# Minibinder design against glucose-6-phosphate isomerase

The target is an Actinomycetes protein annotated as glucose-6-phosphate isomerase, and the sequence used may be one domain of it. The site is made mostly of loops, together with a few strand residues and a helical stretch near the C-terminus.

Target sequence: MQPVPVVRHLDEVAEITWSDHRGRISFRTGIGDGTVPSADLCSGVARLEPGGWLALHRHAAPEVYQVLSGTGVVTLDGQQHEVGAGSAVYIPGNREHGIRNSGDGPLEFVYVYQTDSITDVDYVWSPAG

Starting design: NNMTPKEQIKMLKEERKYLMDILYEVYAETPEDDPEAQKIRAMLAEKIQQDVIRIFELMGKLQ

In silico complex, binder last:
Amino acid sequence: MQPVPVVRHLDEVAEITWSDHRGRISFRTGIGDGTVPSADLCSGVARLEPGGWLALHRHAAPEVYQVLSGTGVVTLDGQQHEVGAGSAVYIPGNREHGIRNSGDGPLEFVYVYQTDSITDVDYVWSPAG
Amino acid sequence: NNMTPKEQIKMLKEERKYLMDILYEVYAETPEDDPEAQKIRAMLAEKIQQDVIRIFELMGKLQ
């Protein structure tokens, strides 16, 4: 079946929350969660409350973060970079990365993966630091 | 019952793919504003999303 153009609103998408070794993070995947007929790209919005983080990991799919609001620190191949509203982060495939909220308000960012479905991503989590 | 988390993930991904094939067909064959199609799309989307949540939950147990 061929993918078709679609418009989707995040309030139609279930929130997934992790609070374990993967981090303290919530997210909604508007494109590529299998509930709309899309391919090639997955996109969603992640939210880190103050103190929240996404643990260091890697995966084959390249990824972009676009920070919408808040302040944080992204780690890319072991190097830390401060980010805030307007920051764009490019993560080539299989590069170790993670992000933490370093501010007092929520950190929100768009993520885009180059993959058909969010569940096709094989995460390789780094040892806890 | 006797299935490992990896086997459960595989089963859920297969179920999800089956449901997605049906959902894509409904999108292709029905008008966006058809009230019966909207109900079917919503029902399928809910089941697919439950599978996604369960897959991620199981993936967290693979550590």
């Amino acid at each position: 079946m061929q993918p078709v153009p679609v418009v989707r609103h995040l309030d139609e998408v279930a929130e997934i929350t992790w609070s374990d070794h993967r981090g303290r993070i919530s997210f909604r995947t508007g494109i590529g969660d299998g509930t709309v007929p899309s391919a090639d790209l997955c996109s969603g919005v992640a939210r880190l409350e103050p103190g929240g983080w996404l643990a260091l990991h890697r995966h084959a799919a390249p990824e972009v973060y676009q920070v919408l609001s808040g302040t944080g620190v992204v780690t890319l191949d072991g190097q830390q970079h401060e980010v805030g509203a307007g920051s764009a982060v490019y993560i080539p495939g299989n590069r170790e990365h993670g992000i933490r909220n370093s501010g007092d308000g929520p950190l929100e960012f768009v993520y885009v993966y180059q993959t058909d479905s969010i569940t096709d991503v094989d995460y390789v989590w780094s040892p806890a630091g | 019952n006797n299935m490992t988390p990896k086997e459960q993930i595989k089963m859920l991904k297969e179920e999800r793919k089956y449901l997605m094939d049906i959902l894509y067909e409904v999108y292709a064959e029905t008008p966006e504003d058809d009230p019966e199609a909207q109900k079917i799309r919503a029902m399928l989307a809910e089941k697919i999303q439950q599978d996604v949540i369960r897959i991620f939950e199981l993936m967290g147990k693979l550590q």

The binder has 63 residues and faces the site with two helices. All structures and binding effects described here are computed, and none has been measured. Each mutant is built on the best design so far and compared with it.

## 1. L23Y

Binder Leu23, in helix 1, rests against Thr35 in a target loop. The mutation to tyrosine is predicted to be harmful, so leucine stays. The mutant cannot be placed reliably on the target, which leaves its contacts unknown. A large, rigid ring may fit this loop less well than leucine does.

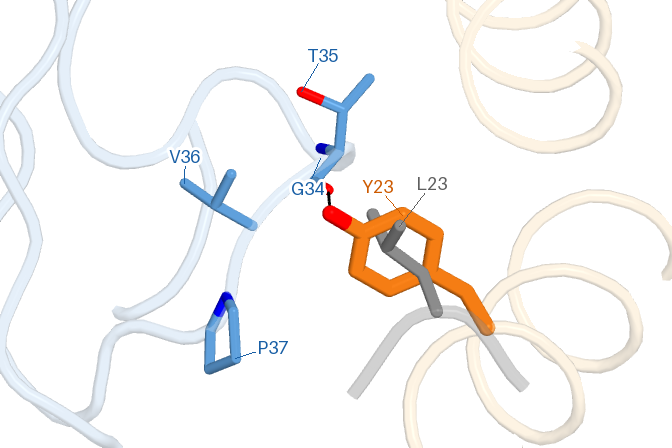
L23Y beside target residues Gly34 to Pro37, with the old side chain in gray, the new one in orange and the target's residues in blue. Throughout, dashed lines are the polar contacts of just the one model drawn; only those that persist from model to model count as bonds in the text.

## 2. Q63H

Gln63 ends the binder chain and lies against target His21. With histidine in its place, predicted binding is about the same, and the mutation is not kept. The mutant's position on the target is uncertain, so no new contact can be described. Chain ends are often mobile, which could explain the tolerance.

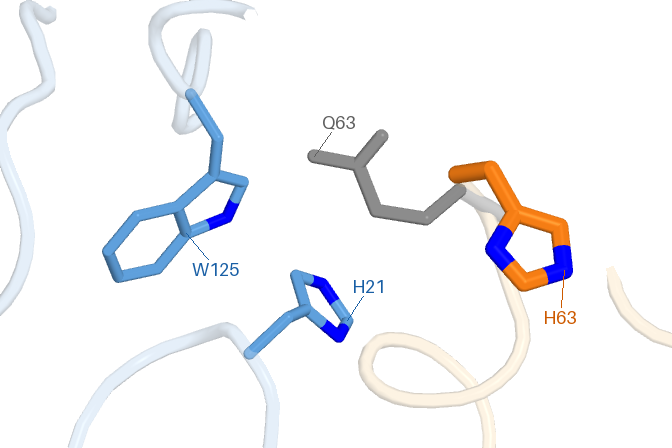
Q63H with target His21 and Trp125.

## 3. I53T

In binder helix 2, Ile53 only grazes target Ala14 and Ile16. Threonine here is predicted to be harmless but no improvement, and it is not adopted. No dependable model of the complex emerges. The original contact is probably too marginal for a smaller, more polar side chain to matter.

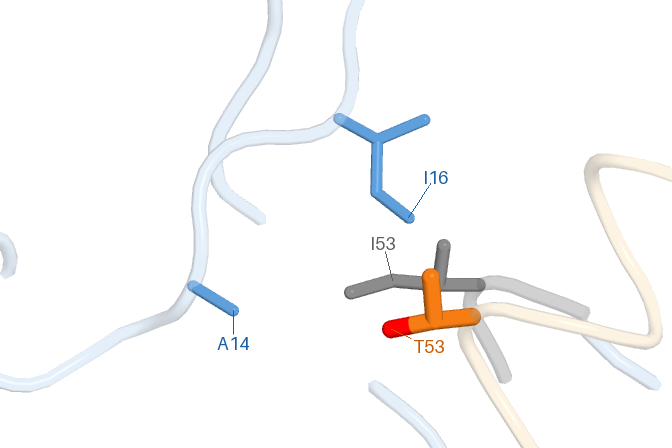
I53T near target Ala14 and Ile16.

## 4. A45Y

The methyl group of Ala45, in binder helix 2, sits against target Thr35. The predicted effect of tyrosine is negative, and alanine is retained. How the mutant would bind is unresolved. Since even alanine reaches the target, there may be too little room for an aromatic ring.

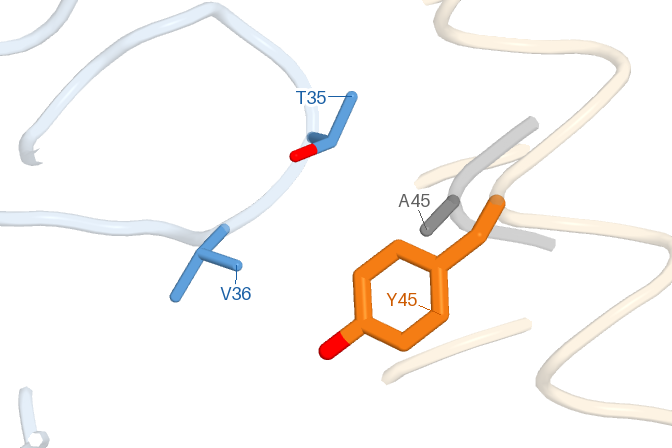
A45Y beside target Thr35 and Val36.

## 5. G60N

Gly60, near the end of binder helix 2, makes only glancing contact with target His21 and Arg22. The asparagine mutant is expected to be a weaker binder and is dropped. It has no well-defined placement, so the cause is unclear, although an added side chain might crowd this target loop.

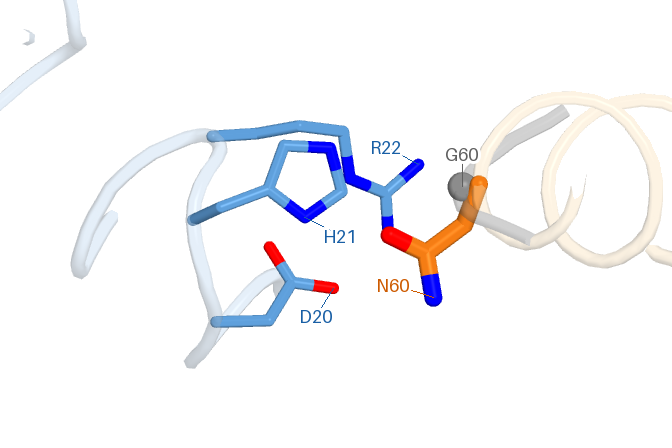
G60N with target Asp20, His21 and Arg22.

## 6. R16N

Arg16, in binder helix 1, hydrogen-bonds to target Ser117 and Thr119 and to the backbone of Asp33. Replacing it with asparagine is computed to be favorable, and this mutant becomes the best design so far.

Asn16 merely brushes target Thr119, and binder Lys13 stops packing against that threonine, so the contacts do not explain the gain. One possibility is that confining a long, charged side chain here costs more than its hydrogen bonds repay.

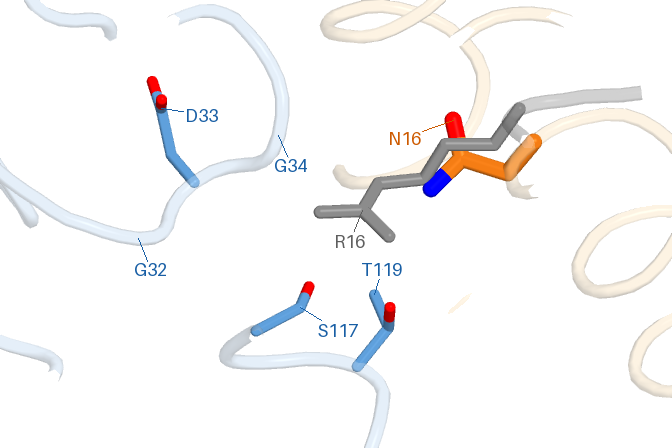
R16N with target Gly32, Asp33, Gly34, Ser117 and Thr119.

## 7. Y27I

Binder Tyr27, in helix 1, leans on target Pro37. Isoleucine leaves predicted binding essentially unchanged and is not carried forward. It touches the same proline, while binder Tyr24 gains packing and a backbone hydrogen bond at target Gly34. The proline seems equally content with an aromatic or an aliphatic partner.

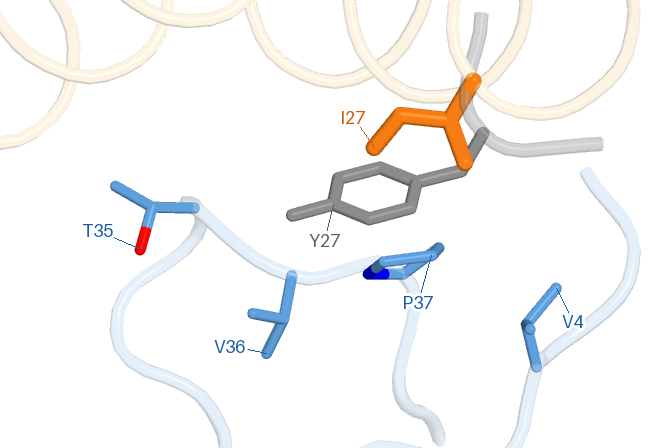
Y27I with target Val4, Thr35, Val36 and Pro37.

## 8. I48L

From binder helix 2, Ile48 packs against target Gly34 and Thr35. The swap to leucine is computed to be unfavorable and is discarded. The modelled binding arrangement is unreliable, so any reason is tentative. The two side chains are isomers that branch at different carbons, suggesting that shape matters here as well as hydrophobicity.

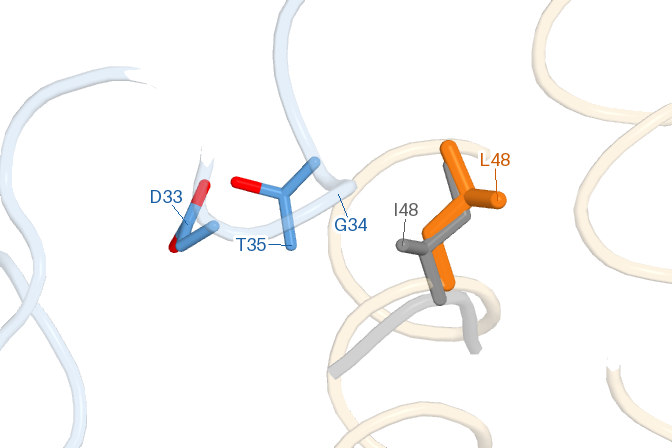
I48L beside target Asp33, Gly34 and Thr35.

## 9. E57Q

Glu57, in binder helix 2, has no persistent contact with the target. The predicted effect of glutamine is neutral, and the best design so far stands. Gln57 does not engage the target either, which is probably why removing the charge makes little difference.

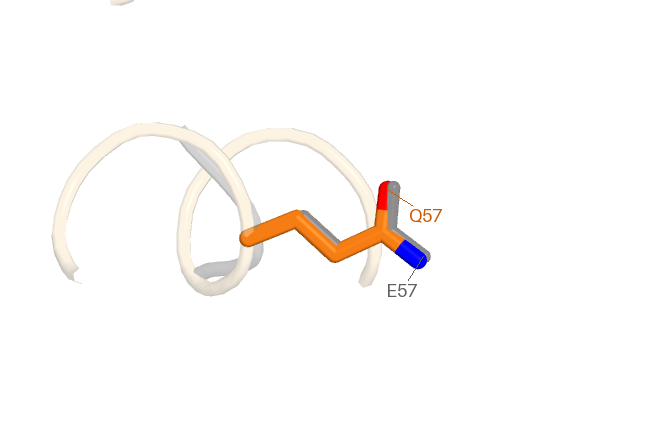
E57Q, with no target residue close enough to be drawn.

## 10. M20R

Met20, in binder helix 1, lies against target Gly34. Arginine at this position is predicted to be helpful and joins R16N in the best design so far.

Arg20 keeps the Gly34 contact, packs against target Ser117 and forms a salt bridge with Asp120. Along the same helix, Lys13 gains a hydrogen bond to the backbone of target Val121, and Asn16 now packs against and hydrogen-bonds to Thr119. In exchange, binder Tyr24 loses its hydrogen bond to the target Val36 backbone, and binder Ile48 leaves Thr35. Arginine likely suits this spot because its long stem can pack as methionine does while its charged tip reaches an acidic partner.

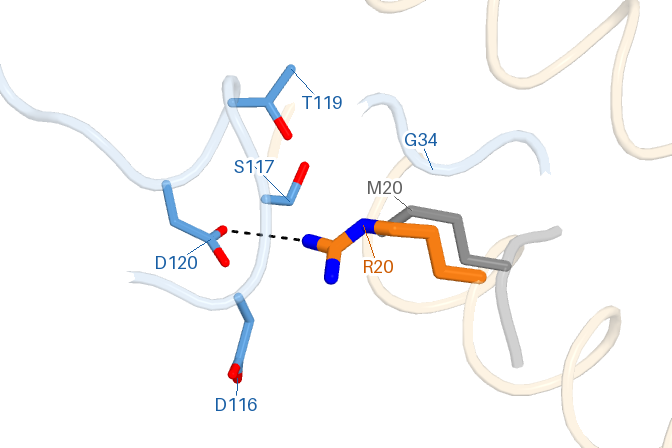
M20R with target Gly34, Asp116, Ser117, Thr119 and Asp120.

## 11. V52M

Val52, in binder helix 2, now touches Ile118 and Thr119 on the target's helical stretch. Predicted binding is stronger with methionine, and the mutation is carried forward. Met52 holds both contacts and also reaches target Asp33. Its longer, flexible side chain probably fills space between the helix and the loop that valine leaves empty.

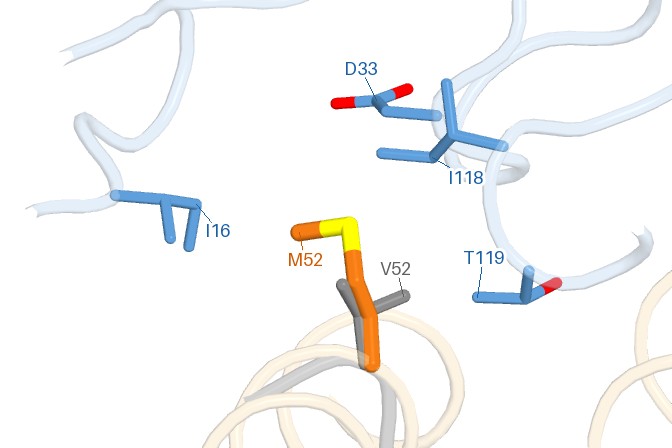
V52M among target Ile16, Asp33, Ile118 and Thr119.

## 12. M59A

Binder Met59, late in helix 2, rests on target Tyr123. Trimming it to alanine is predicted to be harmless, but with no gain the methionine stays. Ala59 loses the tyrosine and only skims target His21 and Arg22, while binder Met52 picks up target Ile16. Either the Tyr123 contact contributes little or the new packing offsets its loss.

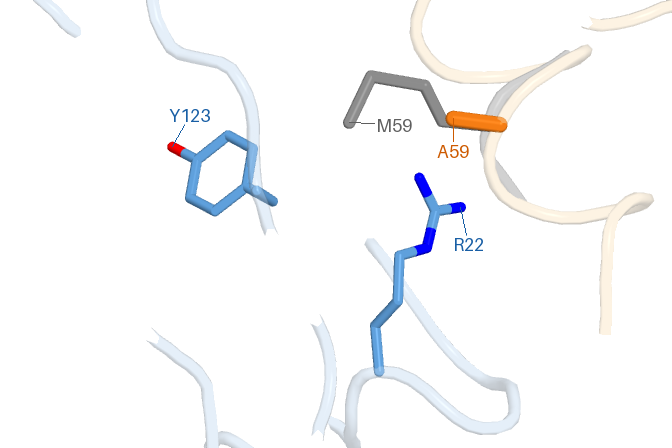
M59A with target Arg22 and Tyr123.

## 13. K13N

At this stage Lys13, in binder helix 1, forms a salt bridge with target Asp122 and a hydrogen bond to the Val121 backbone. With asparagine, predicted binding is weaker, so lysine is kept. Asn13 makes neither interaction and has only faint contact with target Thr119, and binder Asn16 no longer packs there. A short, neutral amide apparently lacks the reach and charge to replace lysine.

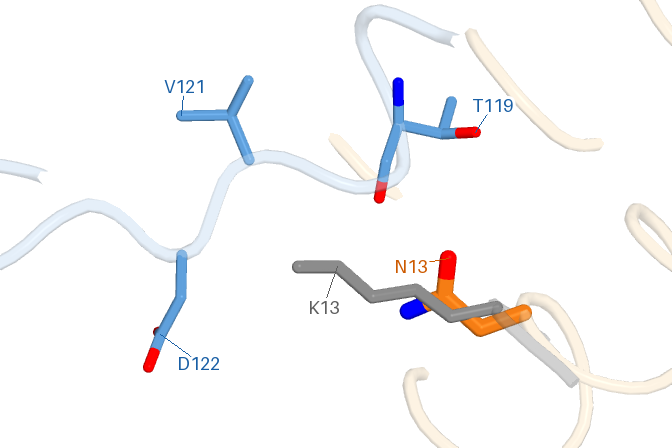
K13N with target Thr119, Val121 and Asp122.

## 14. A45E

Binder Ala45 still sits against target Thr35. The glutamate mutant is expected to be a much weaker binder and is rejected. Glu45 packs on the same threonine, so the contacts alone do not account for the large drop. Together with A45Y, the result suggests a tight spot, where a carboxylate may pay an extra price for being shielded from water without a positive partner.

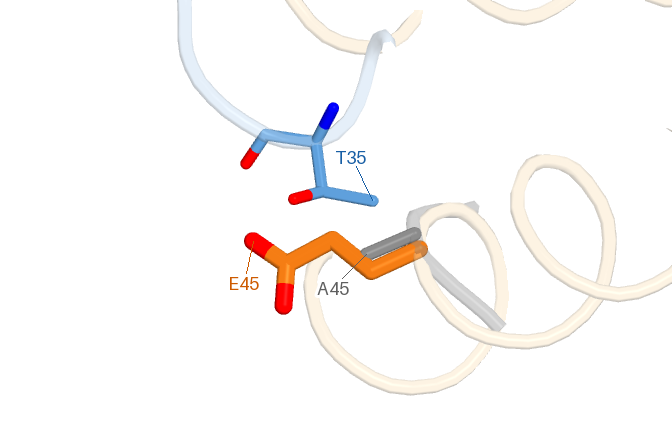
A45E beside target Thr35.

## 15. Y24N

Tyr24, in binder helix 1, packs against target Met1 and Pro37 and hydrogen-bonds to the backbone of Ser38. The predicted effect of asparagine is negligible, and it is not adopted. Asn24 still touches Met1 and Pro37 but lacks the hydrogen bond, and binder Leu23 gains contact with Pro37. Neither the ring nor its hydrogen bond appears essential.

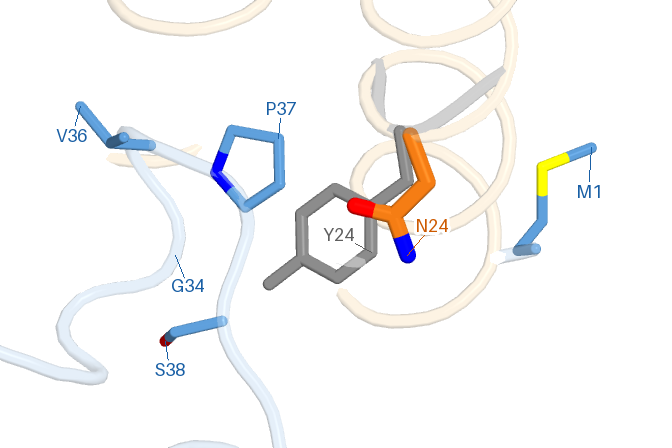
Y24N with target Met1, Gly34, Val36, Pro37 and Ser38.

## 16. Y24L

This mutation puts leucine in place of the same binder tyrosine, with its contacts to target Met1, Pro37 and Ser38. It is computed to be favorable and becomes part of the best design so far.

Leu24 gives up the hydrogen bond but packs against target Pro3 as well as Met1 and Pro37. Binder Ala28 now meets Met1, and Leu23 meets Pro37. That last contact also appears with asparagine, so it is unlikely to explain the gain alone. More plausibly, a compact hydrophobic side chain fits this methionine and proline patch better than a bulky ring or a polar amide.

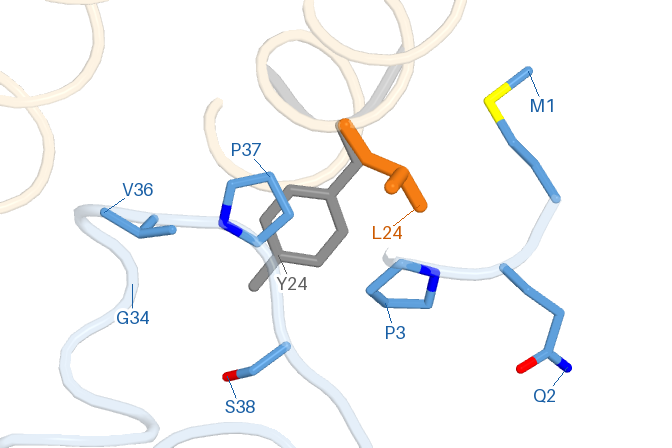
Y24L with target Met1, Gln2, Pro3, Gly34, Val36, Pro37 and Ser38.

## 17. K13V

Binder Lys13, still paired with target Asp122 and the Val121 backbone, is changed to valine. The mutation is predicted to be harmful and is not kept. Val13 just grazes target Thr119, and binder Met59 loses its packing on Tyr123. Polar asparagine and nonpolar valine both fall short, which points to lysine's length and positive charge as the useful features.

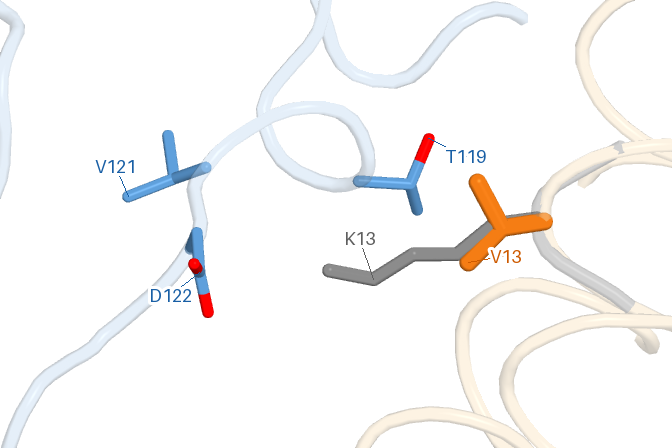
K13V with target Thr119, Val121 and Asp122.

## Final design

The best design overall carries R16N+M20R+Y24L+V52M. Its predicted binding is much stronger than that of the starting design, and its interface is modelled with confidence.

Final sequence: NNMTPKEQIKMLKEENKYLRDILLEVYAETPEDDPEAQKIRAMLAEKIQQDMIRIFELMGKLQ

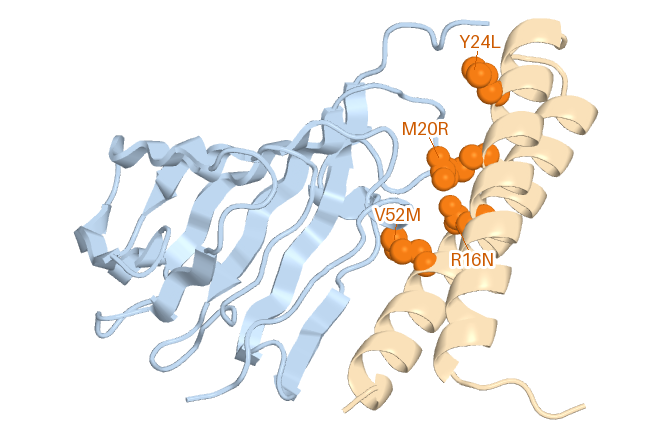
The whole final complex, with the target in pale blue, the binder in pale orange and the side chains that differ from the start as orange spheres.

## What this target wants from a binder

On binder helix 1, the predictions favor long, positive side chains that reach target acids: Lys13 for Asp122 and Arg20 for Asp120. Between them, at position 16, asparagine is preferred to arginine and ends up hydrogen-bonded to target Thr119. Further along, Leu23 and Leu24 cover the patch formed by target Met1, Pro3, Thr35 and Pro37, helped by Ala28 and by tyrosine or isoleucine at position 27.

On helix 2, the predictions favor small Ala45 against target Thr35, beta-branched Ile48 against Gly34, and flexible Met52 spanning Ile16, Asp33 and Thr119. Binder Phe56 packs against target Ile16, Trp18 and Ile118, while binder Gln49 and Ile55 touch Ala14 and Thr119 respectively. These three are never mutated, so their importance is untested. Binder positions 53, 57, 59 and 63 tolerate the substitutions tried.

The predictions argue against short, uncharged residues at binder position 13, tyrosine at 23, leucine at 48 and asparagine in place of Gly60. At position 45, they disfavor tyrosine and, most strongly of all, glutamate.